The surface that the binder covers is made of several strands, their neighbouring loops and a short helix, with acidic, polar and hydrophobic side chains mixed across it. It belongs to a protein listed as a histidine kinase from a Gammaproteobacteria bacterium, and the sequence may be just one domain.

Target sequence: MNNNENILFSILLILLFSPHQLNAETSANVGYESEYIFRGIAQEKSSASAGLDYSSNGFYAGTWAAQVTEGLEVDGFFGYSGSDESGDFTYNLGFTGYYYTDDFDDTYEEINLVFCYSSFCLDGAFGDYENFDGPTLDYTFVSASYVFENGLYVTYGDFSQDAAGSYIEFGYGFTVAELDATIKYISSDSTLVGPSGDNFLILSLGKGFSFE

The helical, 75-residue minibinder starts as: MPVRIEDMTLEQMEDLAATFRGDPYADLDEVRRLYRVARRQLAATTDPEERRRYFRLLRQLKIVLRKVSAAQAAR

Predicted structure:
Amino acid sequence: MNNNENILFSILLILLFSPHQLNAETSANVGYESEYIFRGIAQEKSSASAGLDYSSNGFYAGTWAAQVTEGLEVDGFFGYSGSDESGDFTYNLGFTGYYYTDDFDDTYEEINLVFCYSSFCLDGAFGDYENFDGPTLDYTFVSASYVFENGLYVTYGDFSQDAAGSYIEFGYGFTVAELDATIKYISSDSTLVGPSGDNFLILSLGKGFSFE
Amino acid sequence: MPVRIEDMTLEQMEDLAATFRGDPYADLDEVRRLYRVARRQLAATTDPEERRRYFRLLRQLKIVLRKVSAAQAAR
Repeated sequence: MNNNENILFSILLILLFSPHQLNAETSANVGYESEYIFRGIAQEKSSASAGLDYSSNGFYAGTWAAQVTEGLEVDGFFGYSGSDESGDFTYNLGFTGYYYTDDFDDTYEEINLVFCYSSFCLDGAFGDYENFDGPTLDYTFVSASYVFENGLYVTYGDFSQDAAGSYIEFGYGFTVAELDATIKYISSDSTLVGPSGDNFLILSLGKGFSFE
Repeated sequence: MPVRIEDMTLEQMEDLAATFRGDPYADLDEVRRLYRVARRQLAATTDPEERRRYFRLLRQLKIVLRKVSAAQAAR
């Protein structure tokens, strides 16, 4: 029933699909992507990931790591999520930092705003890129998502400021052998990833663990 | 008259990246070298339109780096 598509969502979608967590204040997840694509941009062919999350009274904090082409991406994030009384409108305000252990990429740090109504979500990320030895660059990422009752979803995302380009994603989430699975098709335009763009067909698997 | 990667224009780097993208035998060290040069040029560029082009080039090179690394490991 959750309709949120945000920066954490590619990992947490698998965990949040099942509402068994009652009062889960600490949780963990593990995951696998047949290709790790983030906001339409390739990061690694096959990638394993793991994360830890804490939440209390709408506040959350967590960390997540995944294999990238050289080394690991390690993320840290925190924020606040809330809703109206009916639960039809939800919102999130947060911060996400992306850090790399090796020279694959450099630090991204962003403020996140997410608004969802029923099946529809708008996500915004407003951030800075460390740009190695150069001056800091600025980017904005915006996406719109719609989640159908049968587990299908569509997302459209777009970059602006010092970045540019867009992608569209179609996915289908399901459970198999107690794993949360998603098949995704992603099409990234040439403004985002260069001439001819690119297309990806991805299997994503995940499993969450609640420690209360 | 071969142009060194360090001396390439943005257009030349874009052309080389496209060549690497279509080449199953691309040299991983040369792809890494182009990536490093492109990073330096992005850091030095002040024009917003050129920044977007360099940023796009880096994202294209991530695709190339991933493909060439995987192909090399399979051999």

All structures and changes in binding described here come from computation, not experiment. Each mutant is built on the baseline, the best design so far, and compared with it. Substitutions are always in the binder. The first baseline is the starting design, whose position on the target cannot be modelled reliably.

Arg21Ala, in the binder's first helix, is expected to give a weaker binder. It trades a long, positive side chain for a methyl group, but neither version has a dependable placement, so no contact can be blamed.

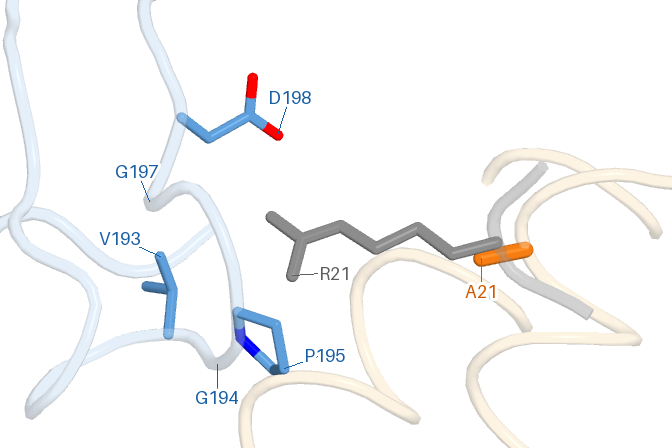
Arg21Ala near target Val193, Gly197 and Asp198, with the old side chain in gray, the new one in orange and target residues in blue. Here and below, any dashes link polar atoms that lie close in one sampled model; the text goes by what most predictions agree on, which may be fewer bonds.

With Arg21Phe, predicted binding is also weaker. An aromatic ring restores bulk without charge, and the complex remains too uncertain to interpret. Arg21 stays.

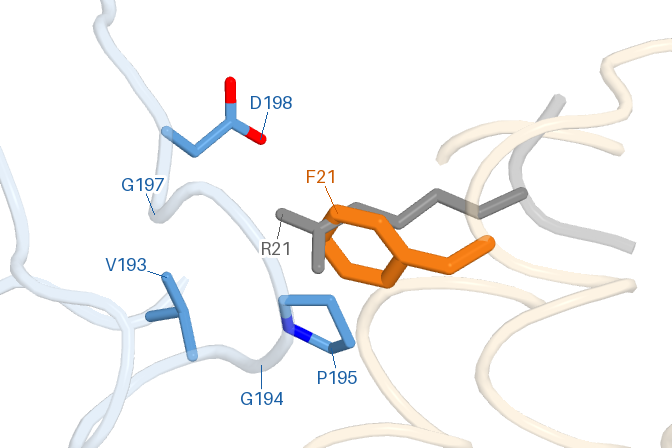
Arg21Phe near target Val193, Pro195 and Asp198.

Arg56Thr, in the third helix, is expected to make a stronger binder. The design now has a credible placement, in which Thr56 hydrogen-bonds to the backbone of target Thr191 and packs against Thr191 and Val193. A short hydroxyl side chain plausibly suits this small target helix, though there are no trustworthy earlier contacts to compare. Thr56 enters the baseline.

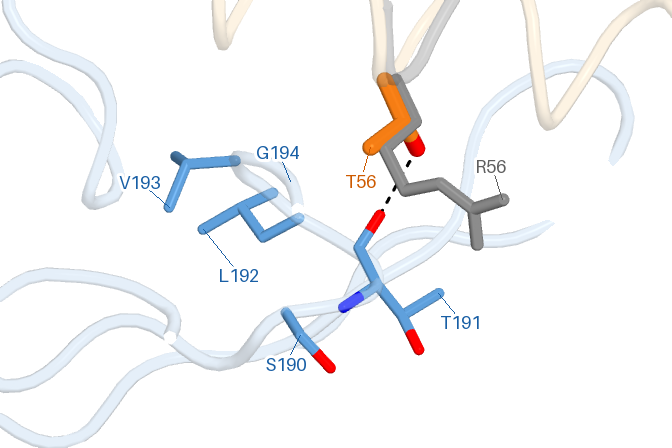
Arg56Thr beside target Thr191 and Val193.

Predicted binding is far weaker for Ala43Arg, in the second helix. The alanine only grazes the target loop at Asn131, Asp133, Gly134 and Pro135, and with arginine the complex can no longer be modelled with confidence. There may be too little room for a long side chain, even one whose charge complements Asp133.

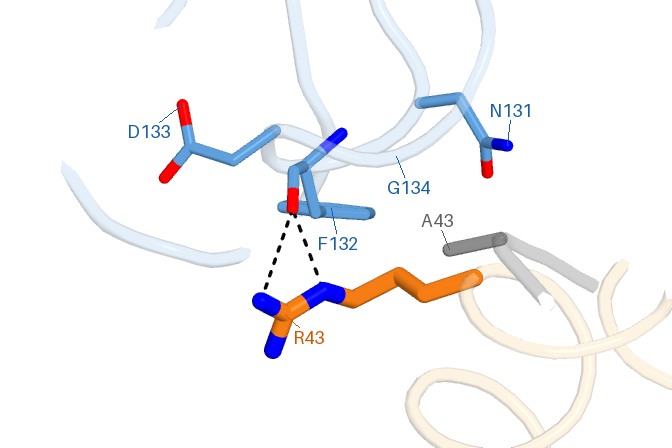
Ala43Arg beside the target loop from Asn131 to Gly134.

Lys62Glu is expected to be a much weaker binder. In the third helix, Lys62 lies against target Phe104 and Asp105 and forms a salt bridge with the latter. The mutant has no reliable placement, probably because reversing the charge turns attraction into repulsion. The lysine is retained.

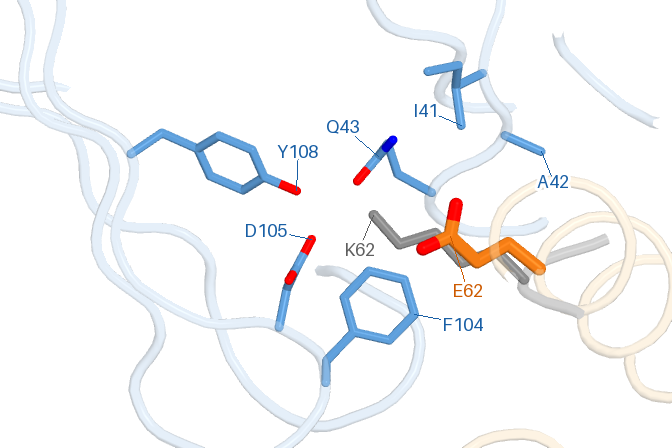
Lys62Glu near target Phe104 and Asp105.

Gln60Ser makes predicted binding stronger. The glutamine rested on target Gly194, whereas the serine hydrogen-bonds to the backbone of Val193. One turn along from Thr56, a small polar group seems to fit closely against the target's main chain. Binder Arg66 loses its packing on target Glu35, but Ser60 is carried forward.

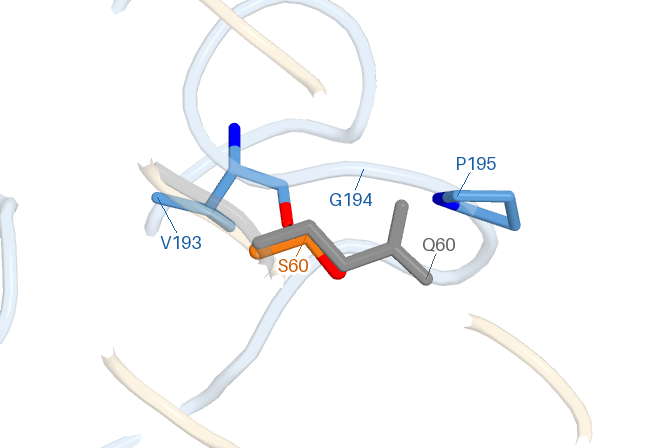
Gln60Ser beside target Val193 and Gly194.

For Arg21Lys, predicted binding is far weaker. In the current baseline, Arg21 hydrogen-bonds to the backbone of target Val193 and Gly197 and forms a salt bridge with Asp198. Lysine keeps those backbone partners and adds Pro195, but merely packs against Asp198. Positive charge alone is evidently insufficient: arginine's broad guanidinium group may be needed to engage backbone and carboxylate together.

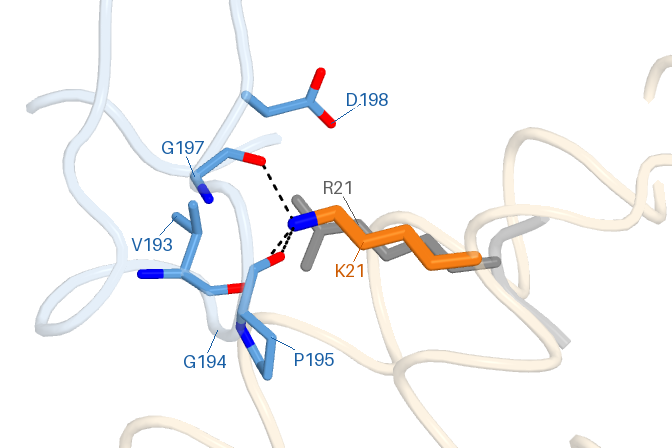
Arg21Lys with target Val193, Pro195, Gly197 and Asp198.

Phe55Val, in the third helix, is expected to be a far weaker binder. The phenylalanine spreads over target Tyr129, Leu137, Asp162 and Ala163, while valine reaches only Ala163. Binder Arg59 gains a hydrogen bond to the backbone of target Leu192, but Arg39 loses its bond to the Asp103 backbone and Ile63 leaves Asp198. Valine is probably too small to fill the space the ring occupied.

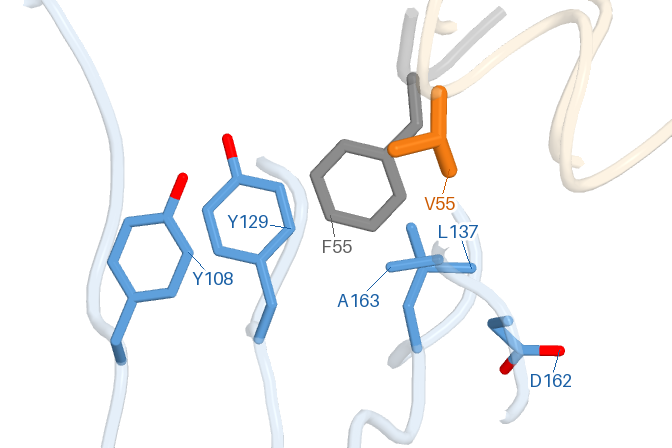
Phe55Val with target Tyr129, Leu137, Asp162 and Ala163.

Arg59Phe gives far stronger predicted binding. The arginine lay against target Ile41 and Leu192 and hydrogen-bonded to the backbone of Ala164. Phenylalanine gives up that bond, keeps both hydrophobic partners and adds Val193. Binder Ile63 also gains target Phe200, although Arg52 loses Ala163. A large nonpolar ring likely suits this greasy patch better than a charged group, which is costly to remove from water. The baseline now includes Phe59.

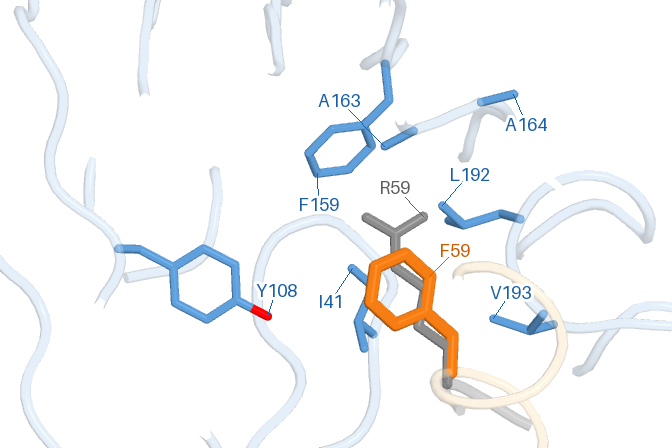
Arg59Phe with target Ile41, Ala164, Leu192 and Val193.

Ala43Glu is expected to yield a much weaker binder. Where alanine hardly meets the target, glutamate presses against Asn131, Phe132, Asp133 and Gly134, bringing its negative charge close to that of Asp133. Repulsion may contribute, but since arginine also fared badly here, crowding is the simpler shared explanation.

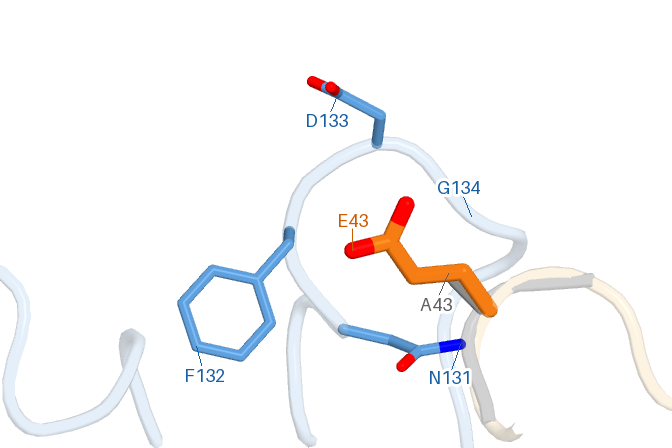
Ala43Glu against target Asn131, Phe132, Asp133 and Gly134.

With Ala70Ile, late in the third helix, predicted binding is much weaker. Both side chains pack on target Lys45, and binder Lys67 even gains a salt bridge with target Asp198. The contacts do not explain the result. Ala70 remains.

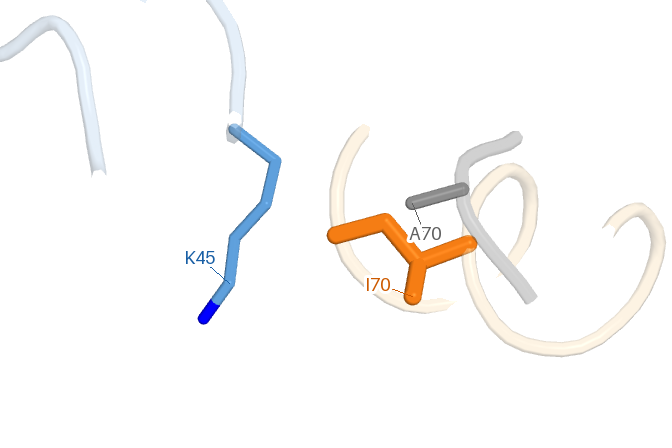
Ala70Ile beside target Lys45.

Thr56Arg, which restores the original residue, leaves predicted binding about the same. Arginine loses the hydrogen bond to the backbone of target Thr191 but packs along Thr191, Val193 and Gly194, while binder Arg66 loses contact with target Ala42. Threonine's earlier advantage thus seems to depend on context, perhaps mattering less once Ser60 and Phe59 are present. The baseline keeps Thr56.

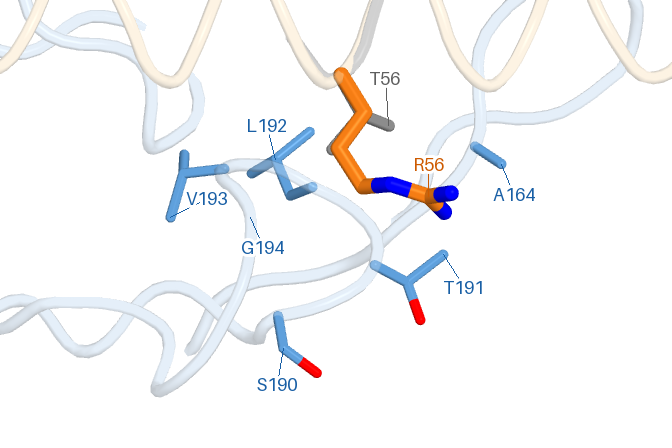
Thr56Arg with target Thr191, Val193 and Gly194.

The Ile63Thr mutant is expected to be a far weaker binder. Isoleucine sits against target Val193, Asp198 and Phe200, whereas threonine only brushes Ala42, Asp198 and Phe200. Both are branched, but threonine is shorter and more polar, and probably leaves a gap next to Phe59.

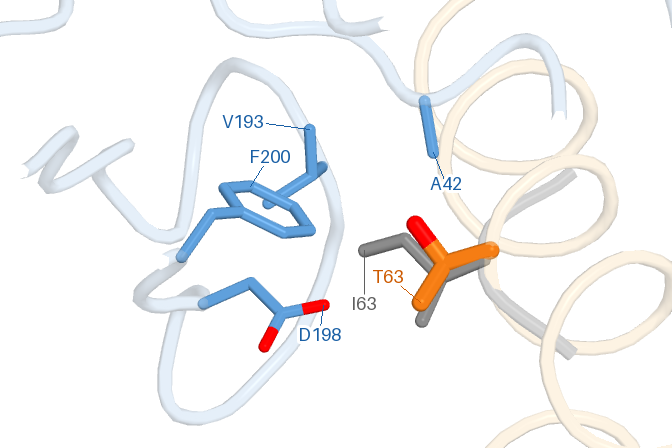
Ile63Thr with target Ala42, Val193, Asp198 and Phe200.

Ser60Gln, another reversion, makes predicted binding much weaker. Glutamine replaces the hydrogen bond to the backbone of target Val193 with packing on Val193 and Gly194. Other contacts shift: binder Arg21 gains a bond to the Pro195 backbone, Arg52 loses one to the Gln161 backbone, and Arg66 moves away from the like charge of Lys45. Serine is preferred in both backgrounds, which supports the value of its small size and backbone bond.

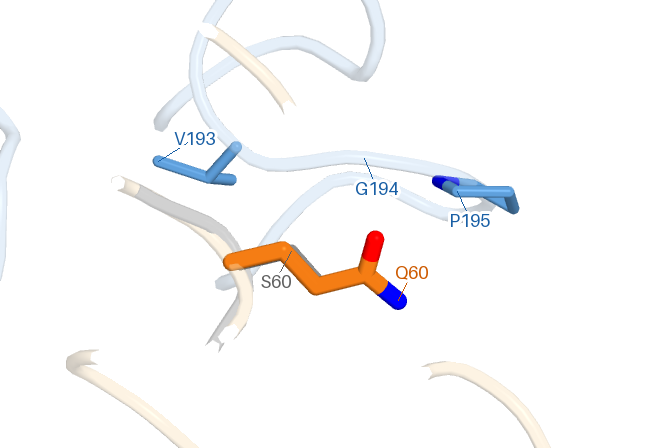
Ser60Gln beside target Val193 and Gly194.

Arg66Ser + Ser69Lys, both in the third helix, is expected to be a stronger binder. Arg66 formed a salt bridge with target Glu35 and packed on Ala42, Glu44, Lys45 and Phe200, but its charge lay close to that of Lys45. Ser66 touches only Glu44. Binder Ser69 scarcely reached target Thr69, whereas Lys69 hydrogen-bonds to that residue's backbone and forms a salt bridge with Glu44. Elsewhere, binder Arg21 gains packing on Asp198 and Arg39 loses its bond to the Asp103 backbone. The pair may work by moving a positive charge to a more favorable spot, but neither substitution is tested alone. Both are kept.

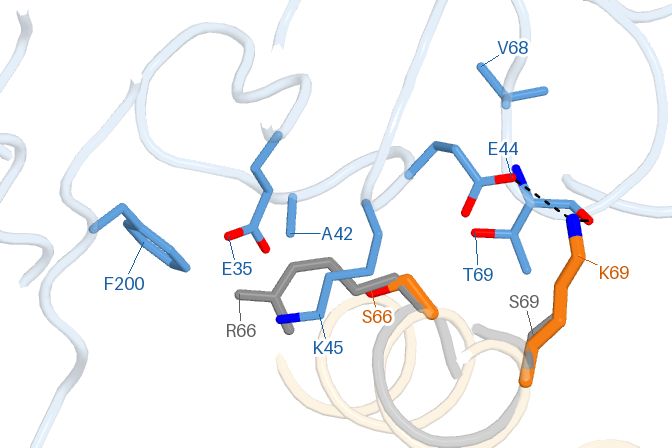
Arg66Ser + Ser69Lys with target Glu35, Glu44, Lys45 and Thr69.

Predicted binding is far weaker with Phe59Leu. Leucine retains target Ile41 but loses Leu192 and Val193. Binder Ile63 also comes away from Asp198 and Phe200, and Arg52 from Ala164. New contacts from binder Arg51 to Asp162, Ser60 to Val193 and Ser66 to the Lys45 backbone apparently do not compensate. Together with the arginine result, this suggests that position 59 needs both nonpolar character and reach, so Phe59 stays.

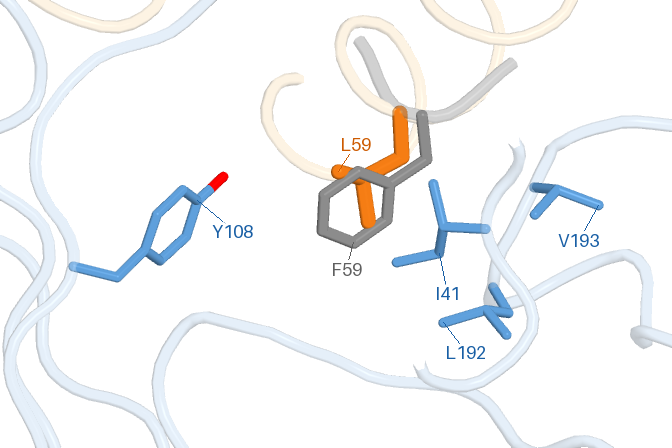
Phe59Leu with target Ile41, Leu192 and Val193.

The best design carries Arg56Thr + Arg59Phe + Gln60Ser + Arg66Ser + Ser69Lys. It is expected to be a far stronger binder than the starting design, and its interface is modelled with confidence.

Final sequence: MPVRIEDMTLEQMEDLAATFRGDPYADLDEVRRLYRVARRQLAATTDPEERRRYFTLLFSLKIVLSKVKAAQAAR

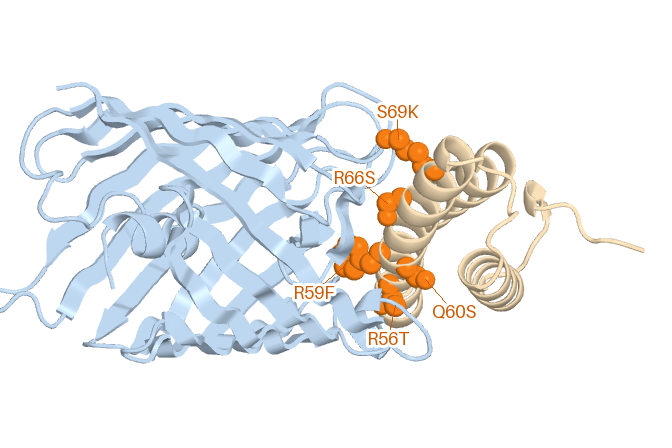
The whole final complex, with the target in pale blue, the binder in pale orange and the side chains that differ from the start as orange spheres.

Against this target, the predictions favor a stripe of large hydrophobic side chains along the binder's third helix: Phe55 on target Tyr129 and Leu137, Phe59 on Ile41, Leu192 and Val193, and Ile63 on Val193 and Phe200. Beside the stripe, they favor a small serine at 60 that bonds to the Val193 backbone, while position 56 accepts threonine or arginine once the rest is in place.

Around this core, they favor positive side chains that meet target carboxylates: arginine specifically at 21 for Asp198, lysine at 62 for Asp105, and lysine at 69 for Glu44 in combination with serine at 66. Binder Arg32 and Arg39 also pair with target Glu70 and Asp103 in the final model, though neither is varied. Predicted binding suffers from shrinking the hydrophobic stripe, placing an acid opposite Asp105, lengthening Ser60 to glutamine, or putting the bulkier residues tried in place of Ala43 and Ala70.